Side-chain swaps in a minibinder against tRNA (guanine(46)-N(7))-methyltransferase

The target is tRNA (guanine(46)-N(7))-methyltransferase from the Bacteroidota/Chlorobiota group.

Target sequence: MLDYRKYPIPRIRHHTSPQLYLPVAQHRTIPEWYPPLIDQAPWESWFANGRPADVLDIGCGRGGFLLQHALHRPGQNVLGIEVRHTLVNWINNVIAGEEIPNARAAWYSVVNGLGFIPDASIDHAFYLFPDPWPKKRHYKRRAFSPEFLAEVWRVLRPGGRLYLATDRPDVDEFQRHVLGSMPGVVIRDVVVESDWPFPFVTDQQDFCHRKDIPYVRYMASLDPTS

Starting binder sequence: SREAIEAQIEEGLEQFAYVTADEPEWNEILVAMYRVRAGIYAGRVTQEALDRAEEVLRRHPELRPYKEELMEEGERRLREQQ

The predicted pose of the binder on its target:
Amino acid sequence: MLDYRKYPIPRIRHHTSPQLYLPVAQHRTIPEWYPPLIDQAPWESWFANGRPADVLDIGCGRGGFLLQHALHRPGQNVLGIEVRHTLVNWINNVIAGEEIPNARAAWYSVVNGLGFIPDASIDHAFYLFPDPWPKKRHYKRRAFSPEFLAEVWRVLRPGGRLYLATDRPDVDEFQRHVLGSMPGVVIRDVVVESDWPFPFVTDQQDFCHRKDIPYVRYMASLDPTS
Amino acid sequence: SREAIEAQIEEGLEQFAYVTADEPEWNEILVAMYRVRAGIYAGRVTQEALDRAEEVLRRHPELRPYKEELMEEGERRLREQQ
Repeated sequence: MLDYRKYPIPRIRHHTSPQLYLPVAQHRTIPEWYPPLIDQAPWESWFANGRPADVLDIGCGRGGFLLQHALHRPGQNVLGIEVRHTLVNWINNVIAGEEIPNARAAWYSVVNGLGFIPDASIDHAFYLFPDPWPKKRHYKRRAFSPEFLAEVWRVLRPGGRLYLATDRPDVDEFQRHVLGSMPGVVIRDVVVESDWPFPFVTDQQDFCHRKDIPYVRYMASLDPTS
Repeated sequence: SREAIEAQIEEGLEQFAYVTADEPEWNEILVAMYRVRAGIYAGRVTQEALDRAEEVLRRHPELRPYKEELMEEGERRLREQQ
């Protein structure tokens, strides 16, 4: 268990901007607060063994799940993706200070795809407790789209899965509808704890337990015969 | 409370209207399924929501395999509430 008292969490002053849900192609000028594109990931800089990521934690937040996964599974490189730069910097400070060789957070928005991730390289992809709808009504885009999922299926190894969690019924139904619109996608719900093979909890999962808020977990994969 | 549940449902319906603006058939399907799912979360599934979702699935039989578990859970929860 990491001792976070050595790493004061900075105040998060960013409000999540709706523009973070727009691909770079839809911006005339890229704002400084918009995550840069990643053309070629510097794997040798990110992980001690110099190899690409084996696990993606998409929207890793404060990195609690990311770091626990990396510590419990030292044979896997775990990449967290997060749009809030201050969180990414903080997570990477923890990684550096604890000398965790197989963890990294990247400042990136997945609305721009996963092009820097090699085909069939990811064992597990996580999309846990994503931010709900943008606050502004004029934004029709969400990260969770057929285009995004096509990238997820491309990077997942055969037999790999997308793992999902949410405490919001609107997010839950929307995600399942998008998944169900794609040919060959199989969804499996977590009914008992043994259906979920990761003994790590997220900050949001802990919050839901403390507040007695219901949430769901489920897995999605592409049927190999499709 | 009933009022809180309905307010949550209206918020989700407003968001779905924006994401499906040019696809009214998709909106109809999403809204019907969402009303069942929101009821499950809130512990207040209604027969009206189930009947509407069933009507939509009858018109879209290709969706039934993907929604079967939702409908079974909704029906189970409604019986438990009675």

All structures and binding effects described here are predicted by a model, and none is an experimental finding.

Trial 1. How does valine in place of the binder's Leu30 affect affinity for the target? Prediction: Affinity falls sharply. Leu30, on helix 2, rests against the target's Glu173, Phe174 and His177, whereas the valine variant has no reliable bound position. Valine is also hydrophobic, but it is shorter and less suited to a helix, so it may fail to fill this space. The starting sequence remains the working design.

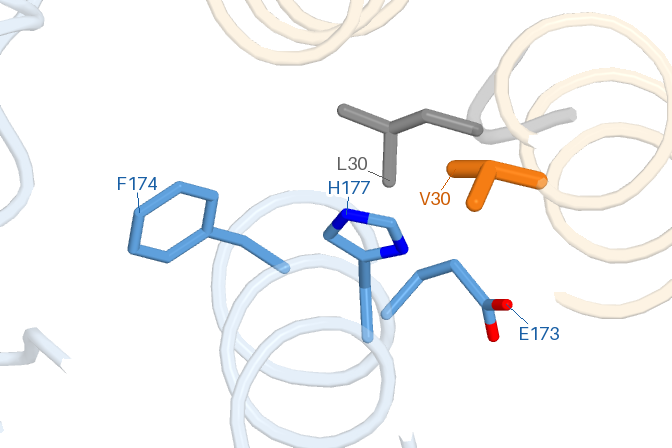
Valine in place of Leu30 beside target Glu173, Phe174 and His177, with the old side chain gray, the new one orange and target residues blue. Dashes in these pictures mark polar contacts in a single prediction; the discussion ignores those that don't recur across predictions.

Trial 2. Is there any binding benefit from glutamate in place of the binder's Ala38? Prediction: None; it is a severe liability. The small methyl group of Ala38, on helix 2, sits against the target's Pro169. With glutamate, the model cannot place the binder with confidence. A long, charged side chain probably fits poorly against the nonpolar proline ring, and alanine stays.

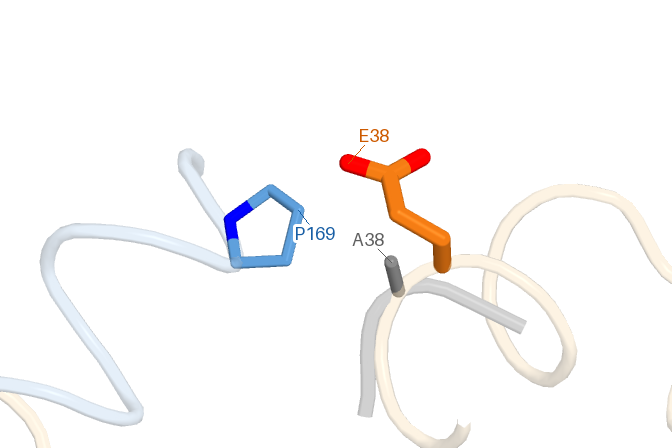
Glutamate in place of Ala38, overlaid on the working design's pose beside target Pro169.

Trial 3. Should tryptophan in place of the binder's Gln15 go into affinity maturation? Prediction: Yes; it seems to boost binding. Gln15, on helix 1, touches the target's Trp133. Tryptophan keeps that contact and also reaches the target's Phe174, plausibly because its broad ring system can span both aromatic residues. The binder's Trp26 loses its contact with Phe174 and its hydrogen bond to the target's His177, but the trade appears worthwhile. Trp15 joins the working design.

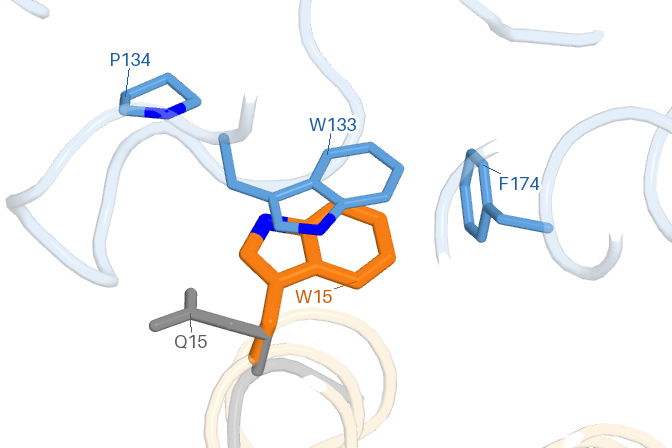
Tryptophan in place of Gln15, with target Trp133, Pro134 and Phe174.

Trial 4. What does tyrosine in place of the binder's Trp15 do to affinity? Prediction: Affinity decreases. Tyrosine meets the same target residues, Trp133 and Phe174, so the contacts alone do not explain the loss. Its smaller ring may cover them less fully. The working design keeps tryptophan.

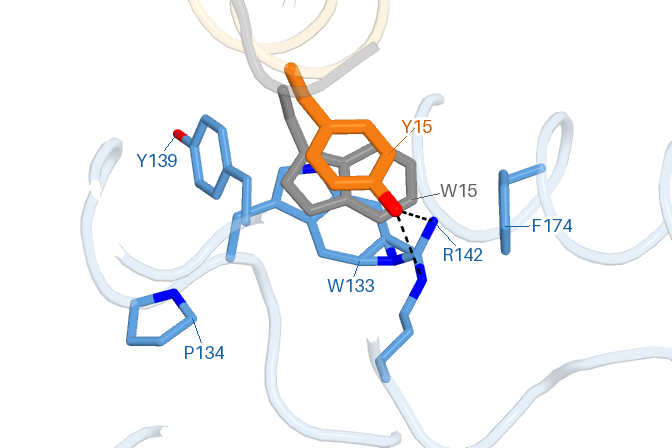
Tyrosine in place of Trp15, with target Trp133, Pro134, Tyr139, Arg142 and Phe174.

Trial 5. Does the binder gain from glutamine in place of Glu11 together with valine in place of Ala38? Prediction: No; the pair is a liability for binding. Glu11, on helix 1, forms a salt bridge with the target's Arg168, which neutral glutamine only grazes. Valine keeps alanine's contact with the target's Pro169, and the binder's Gln8 now touches that proline too. Either the lost charge pair or valine's added bulk could be responsible, and neither swap is kept.

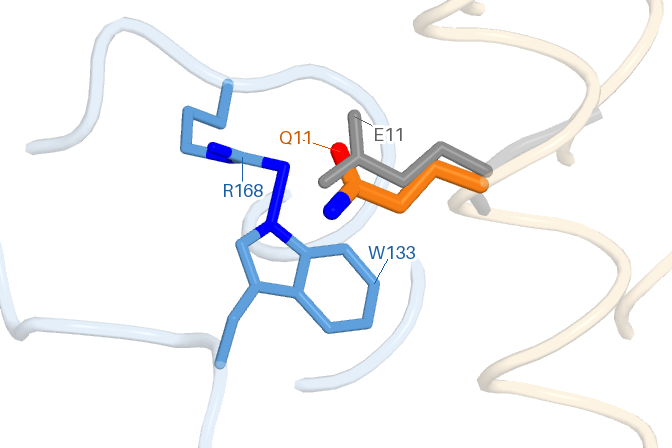
Glutamine in place of Glu11, with target Trp133 and Arg168.

Trial 6. Does tyrosine in place of the binder's Leu30 belong in affinity maturation? Prediction: No; it seems to undermine binding badly. Tyrosine still meets the target's Phe174 and His177 but loses Glu173. The binder's Val19 also leaves Phe174, and a new salt bridge from binder Glu69 to target Arg176 does not make up the difference. Since smaller valine also fares poorly, the site seems to need something close to leucine's size and shape. Leu30 stays.

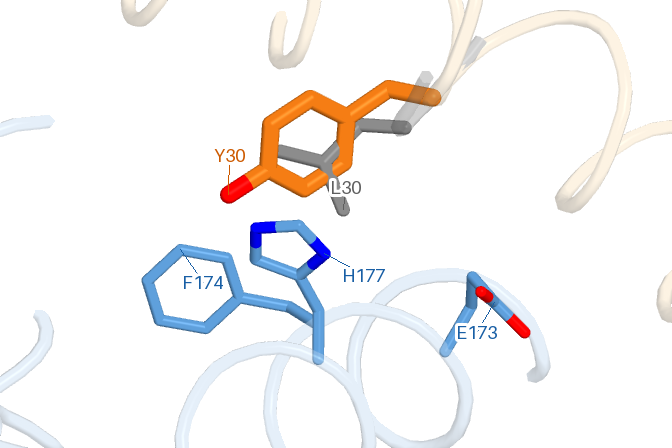
Tyrosine in place of Leu30, with target Glu173, Phe174 and His177.

Trial 7. How does affinity respond to methionine in place of the binder's Trp15? Prediction: It decreases. Methionine holds on to the target's Trp133 but no longer reaches Phe174, while the binder's Gln8 picks up the target's Pro169. A slim, flexible chain is probably a poor substitute for a flat ring among these aromatic neighbors. Trp15 is retained.

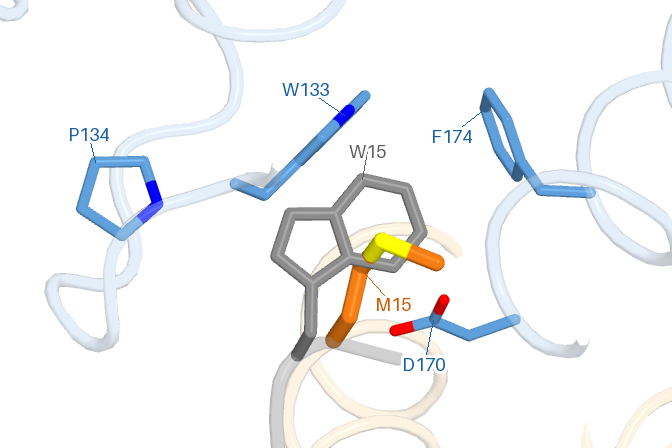
Methionine in place of Trp15, with target Trp133, Pro134, Asp170 and Phe174.

Trial 8. Is there any binding benefit from aspartate in place of Tyr18 plus tyrosine in place of Arg37 on the binder? Prediction: None; together they are a major liability. Tyr18, on helix 1, lies against the target's Arg137, and Arg37, on helix 2, forms salt bridges with the target's Asp172 and Glu173. The variant yields no trustworthy complex. Removing a positive charge from that acidic pair is a plausible cause, though this trial cannot separate the swaps. Both are dropped.

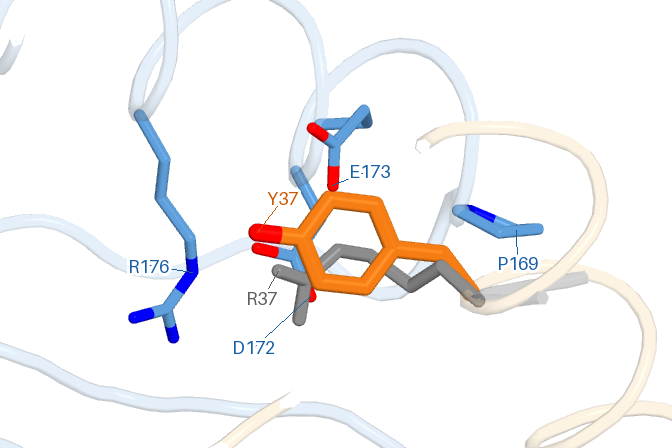
Tyrosine in place of Arg37, overlaid on the working design's pose with target Pro169, Asp172, Glu173 and Arg176.

Trial 9. Should glycine in place of the binder's Arg37 be carried into affinity maturation? Prediction: No; it seems to weaken binding greatly. Glycine has no side chain to offer the target's Asp172 and Glu173, and the binder's placement becomes uncertain. It may also loosen helix 2, since glycine gives the backbone more freedom. Arginine stays.

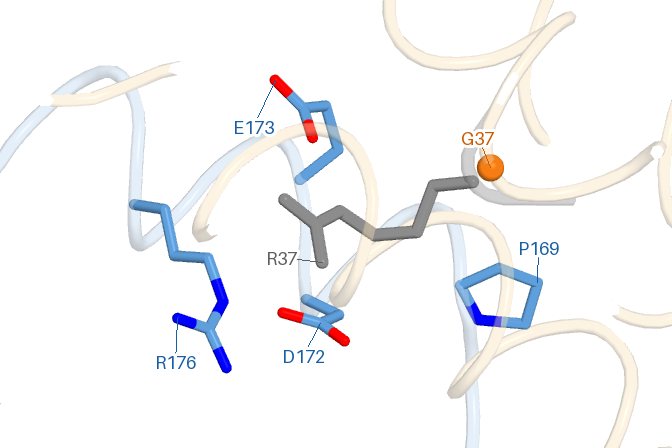
Glycine in place of Arg37, overlaid on the working design's pose with target Pro169, Asp172, Glu173 and Arg176.

Trial 10. What is the effect on affinity of lysine in place of the binder's Arg37? Prediction: Affinity drops steeply. Lysine keeps the positive charge and touches the target's Pro169, Asp172 and Glu173, but only the salt bridge to Asp172 survives. The binder's Ala38 and Tyr41 also lose contact with target Pro169 and Asp167, respectively. Charge alone seems insufficient: arginine's wide guanidinium group can engage neighboring acids more readily than lysine's single amine. The swap is set aside.

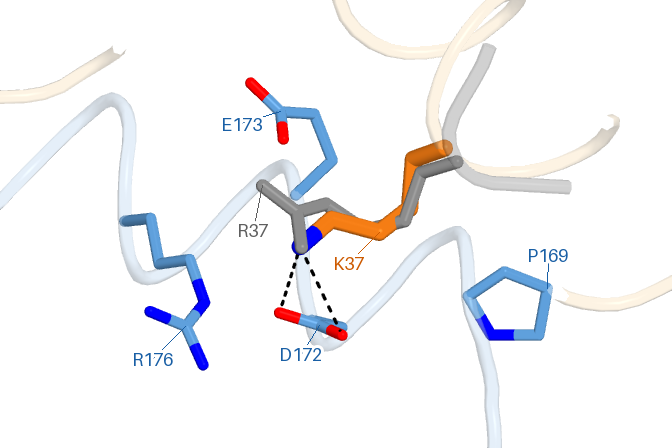
Lysine in place of Arg37, with target Pro169, Asp172, Glu173 and Arg176.

Trial 11. Does any binding benefit come from isoleucine in place of the binder's Tyr66? Prediction: Yes, a benefit is expected. Tyr66, on helix 4, only brushes the target's Gly180, whereas isoleucine settles against it. Glycine leaves the target helix's backbone exposed, which may suit a compact hydrophobic partner. Elsewhere, binder Trp26 regains its contact with target Phe174 and its hydrogen bond to His177, and binder Gln8 touches target Pro169. Ile66 enters the working design alongside Trp15.

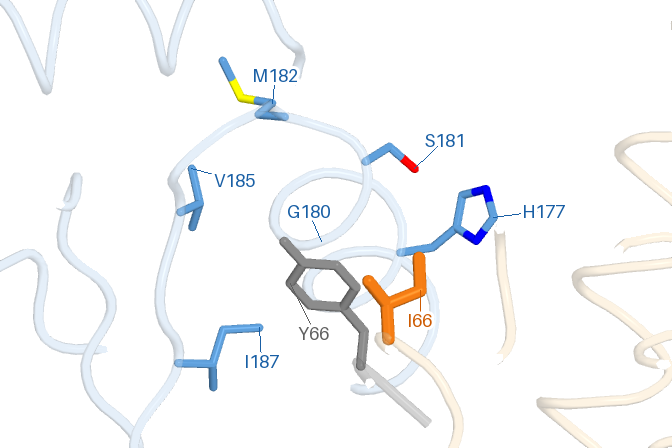
Isoleucine in place of Tyr66, with target His177, Gly180, Ser181, Met182, Val185 and Ile187.

Trial 12. Should affinity maturation include serine in place of the binder's Ile66? Prediction: No; it seems to undermine binding severely. Isoleucine covers the target's Gly180, but with serine the model finds no convincing way to seat the binder. A small, polar side chain probably cannot supply the nonpolar surface this spot favors. Ile66 remains.

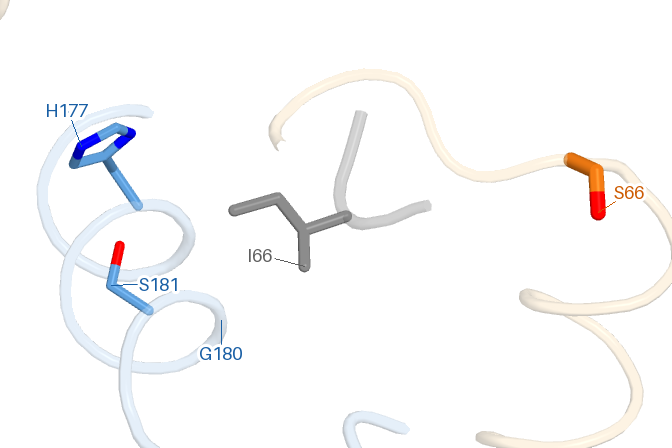
Serine in place of Ile66, overlaid on the working design's pose with target His177, Gly180 and Ser181.

Trial 13. How does tyrosine in place of the binder's Arg37, on its own, affect affinity? Prediction: Affinity falls sharply. An uncharged ring cannot reproduce the salt bridges to the target's Asp172 and Glu173, and again no dependable bound arrangement emerges. This swap could therefore account for the result of trial 8, although the effect of aspartate at binder position 18 remains unknown. The working design is unchanged.

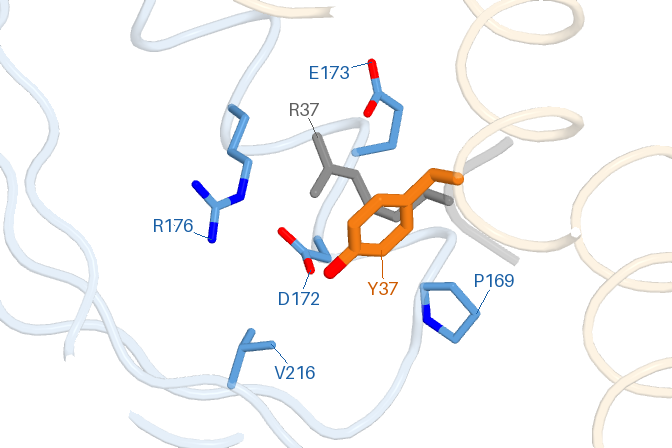
Tyrosine in place of Arg37, overlaid on the working design's pose with target Pro169, Asp172, Glu173, Arg176 and Val216.

Trial 14. Does the binder benefit from histidine in place of Arg37 combined with valine in place of Leu70? Prediction: No; the combination is a serious liability for binding. Histidine touches the target's Asp172 and Glu173, but with hydrogen bonds where arginine has salt bridges. On helix 4, valine loses leucine's faint contact with Glu173. Binder Asp22 gains a salt bridge to target Lys140, among other new contacts, while binder Trp26 loses its hydrogen bond to target His177. Histidine is mostly uncharged, which would fit the other losses at position 37, but valine may contribute too. Neither is kept.

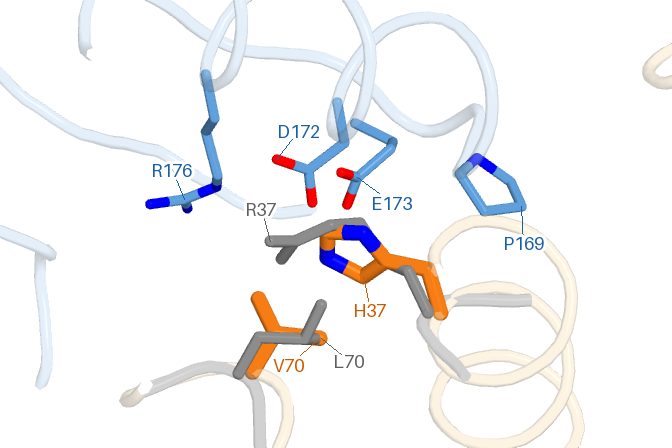
Histidine in place of Arg37 and valine in place of Leu70, with target Pro169, Asp172, Glu173 and Arg176.

Trial 15. Is tyrosine in place of the binder's Lys67 worth taking into affinity maturation? Prediction: No; it seems to damage binding heavily. Lys67, on helix 4, forms a salt bridge with the target's Glu173 and a hydrogen bond with its His177. Tyrosine makes no lasting contact, and the binder shifts: its Val19 and Trp26 leave target Phe174, and its Ile66 leaves target Gly180. Lysine's polar links may help hold the whole binder in position, and it stays.

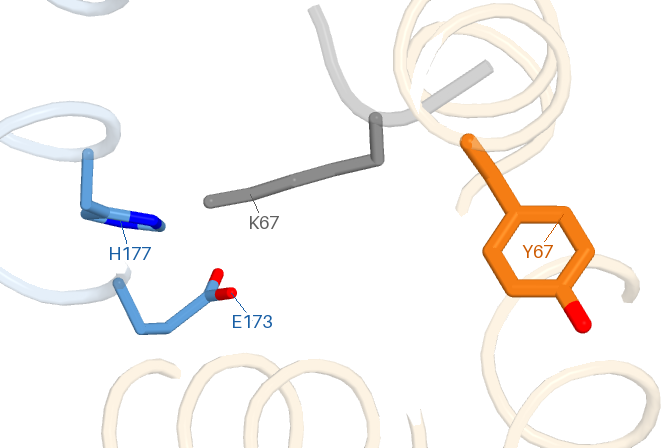
Tyrosine in place of Lys67, with target Glu173 and His177.

Trial 16. What happens to affinity with leucine in place of the binder's Trp15? Prediction: Affinity decreases. In the current working design, Trp15 lies against the target's Arg142, Asp170 and Phe174. Leucine touches only the target's Trp133, while binder Tyr18 gains a contact with target Lys136. As with tyrosine and methionine, a smaller side chain seems to cover this patch less well. Tryptophan remains.

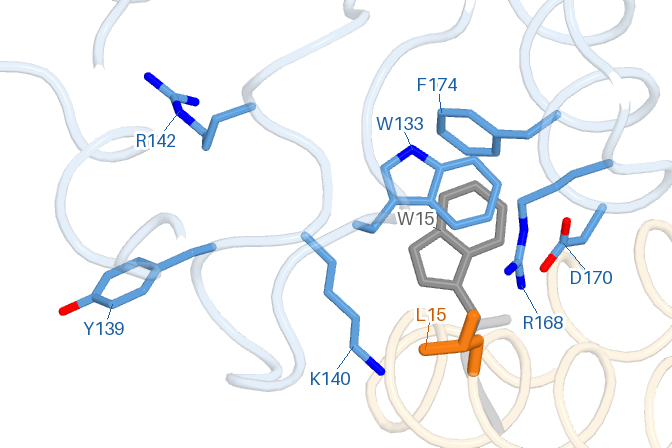
Leucine in place of Trp15, with target residues including Trp133, Arg142, Asp170 and Phe174.

Trial 17. Is there any binding benefit from phenylalanine in place of Tyr18 and arginine in place of Lys67 on the binder? Prediction: None; the pair is a liability. The ring at position 18 moves from the target's Lys140 to its Tyr139. Arginine preserves the salt bridge to target Glu173 but lacks the hydrogen bond to His177. Although binder Val19 and Tyr34 gain contacts, Trp15 loses target Asp170, and binder Trp26 loses target Phe174 and its own hydrogen bond to His177. Poorer engagement of His177 may matter, but neither swap can be singled out, and both are left behind.

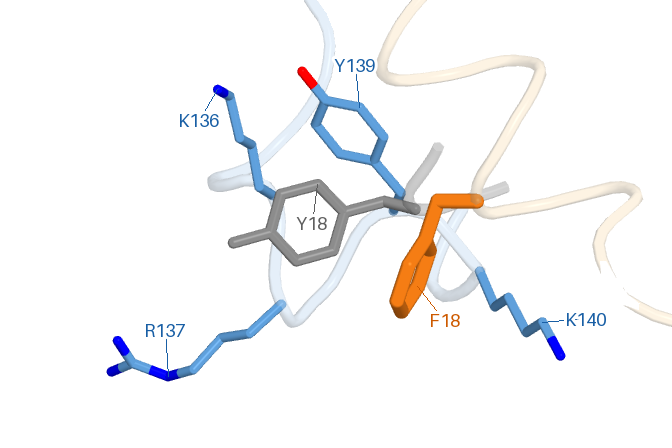
Phenylalanine in place of Tyr18, with target Lys136, Arg137, Tyr139 and Lys140.

Trial 18. Should leucine in place of Trp26 and phenylalanine in place of Tyr34, both on the binder's helix 2, go into affinity maturation? Prediction: Yes; together they seem to boost binding. Leucine still touches the target's His177 but gives up tryptophan's hydrogen bond to it and the contact with target Phe174. Phenylalanine meets the target's Pro169 and Asp170 just as tyrosine does. These contacts do not explain the gain. Shedding a hydroxyl may make the ring easier to bury, or leucine may fit more comfortably, but neither swap is tested alone. Both are kept.

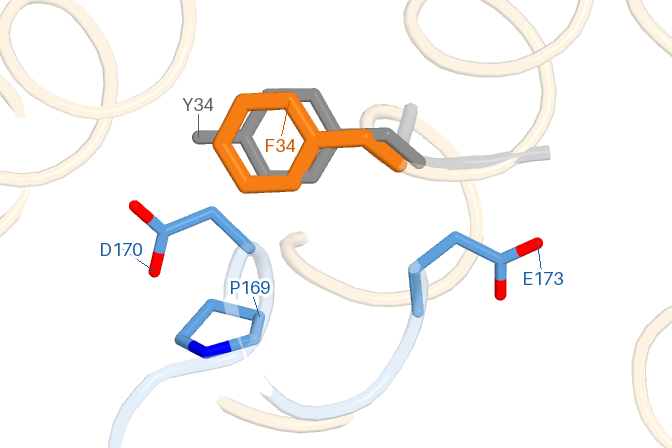
Phenylalanine in place of Tyr34, with target Pro169, Asp170 and Glu173.

The best design overall carries Trp15, Leu26, Phe34 and Ile66. It is predicted to bind far better than the starting sequence, and its interface is modelled with confidence.

Final binder sequence: SREAIEAQIEEGLEWFAYVTADEPELNEILVAMFRVRAGIYAGRVTQEALDRAEEVLRRHPELRPIKEELMEEGERRLREQQ

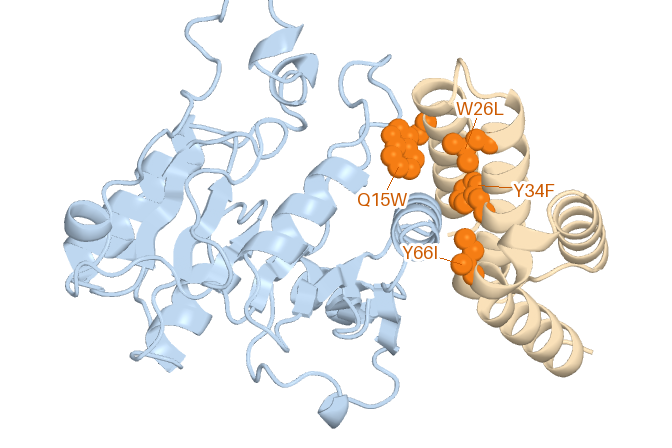
The whole final complex, with the target pale blue, the binder pale orange and the side chains that differ from the start as orange spheres.

What does this target want from a binder? The predictions favor specific positive side chains facing its acidic helix. Binder Arg37 pairs with target Asp172 and Glu173, and binder Lys67 links target Glu173 and His177. The salt bridge from binder Glu11 to target Arg168 also looks worth keeping, though it is tested only alongside another swap.

Around these charges, the predictions favor nonpolar side chains of well-matched size. On the binder, that means broad tryptophan at 15 against target Asp170 and Phe174, leucine at 30 against target His177, small alanine at 38 against target Pro169, and isoleucine at 66 over target Gly180. Binder Leu26 and Phe34 are favored as a pair. Its Phe16, Met33 and Tyr41 also line the interface, but no trial tests them.

The predictions argue against replacing the binder's Arg37, even with lysine, and against smaller side chains at 15, valine or tyrosine at 30, glutamate at 38, serine at 66 and tyrosine at 67.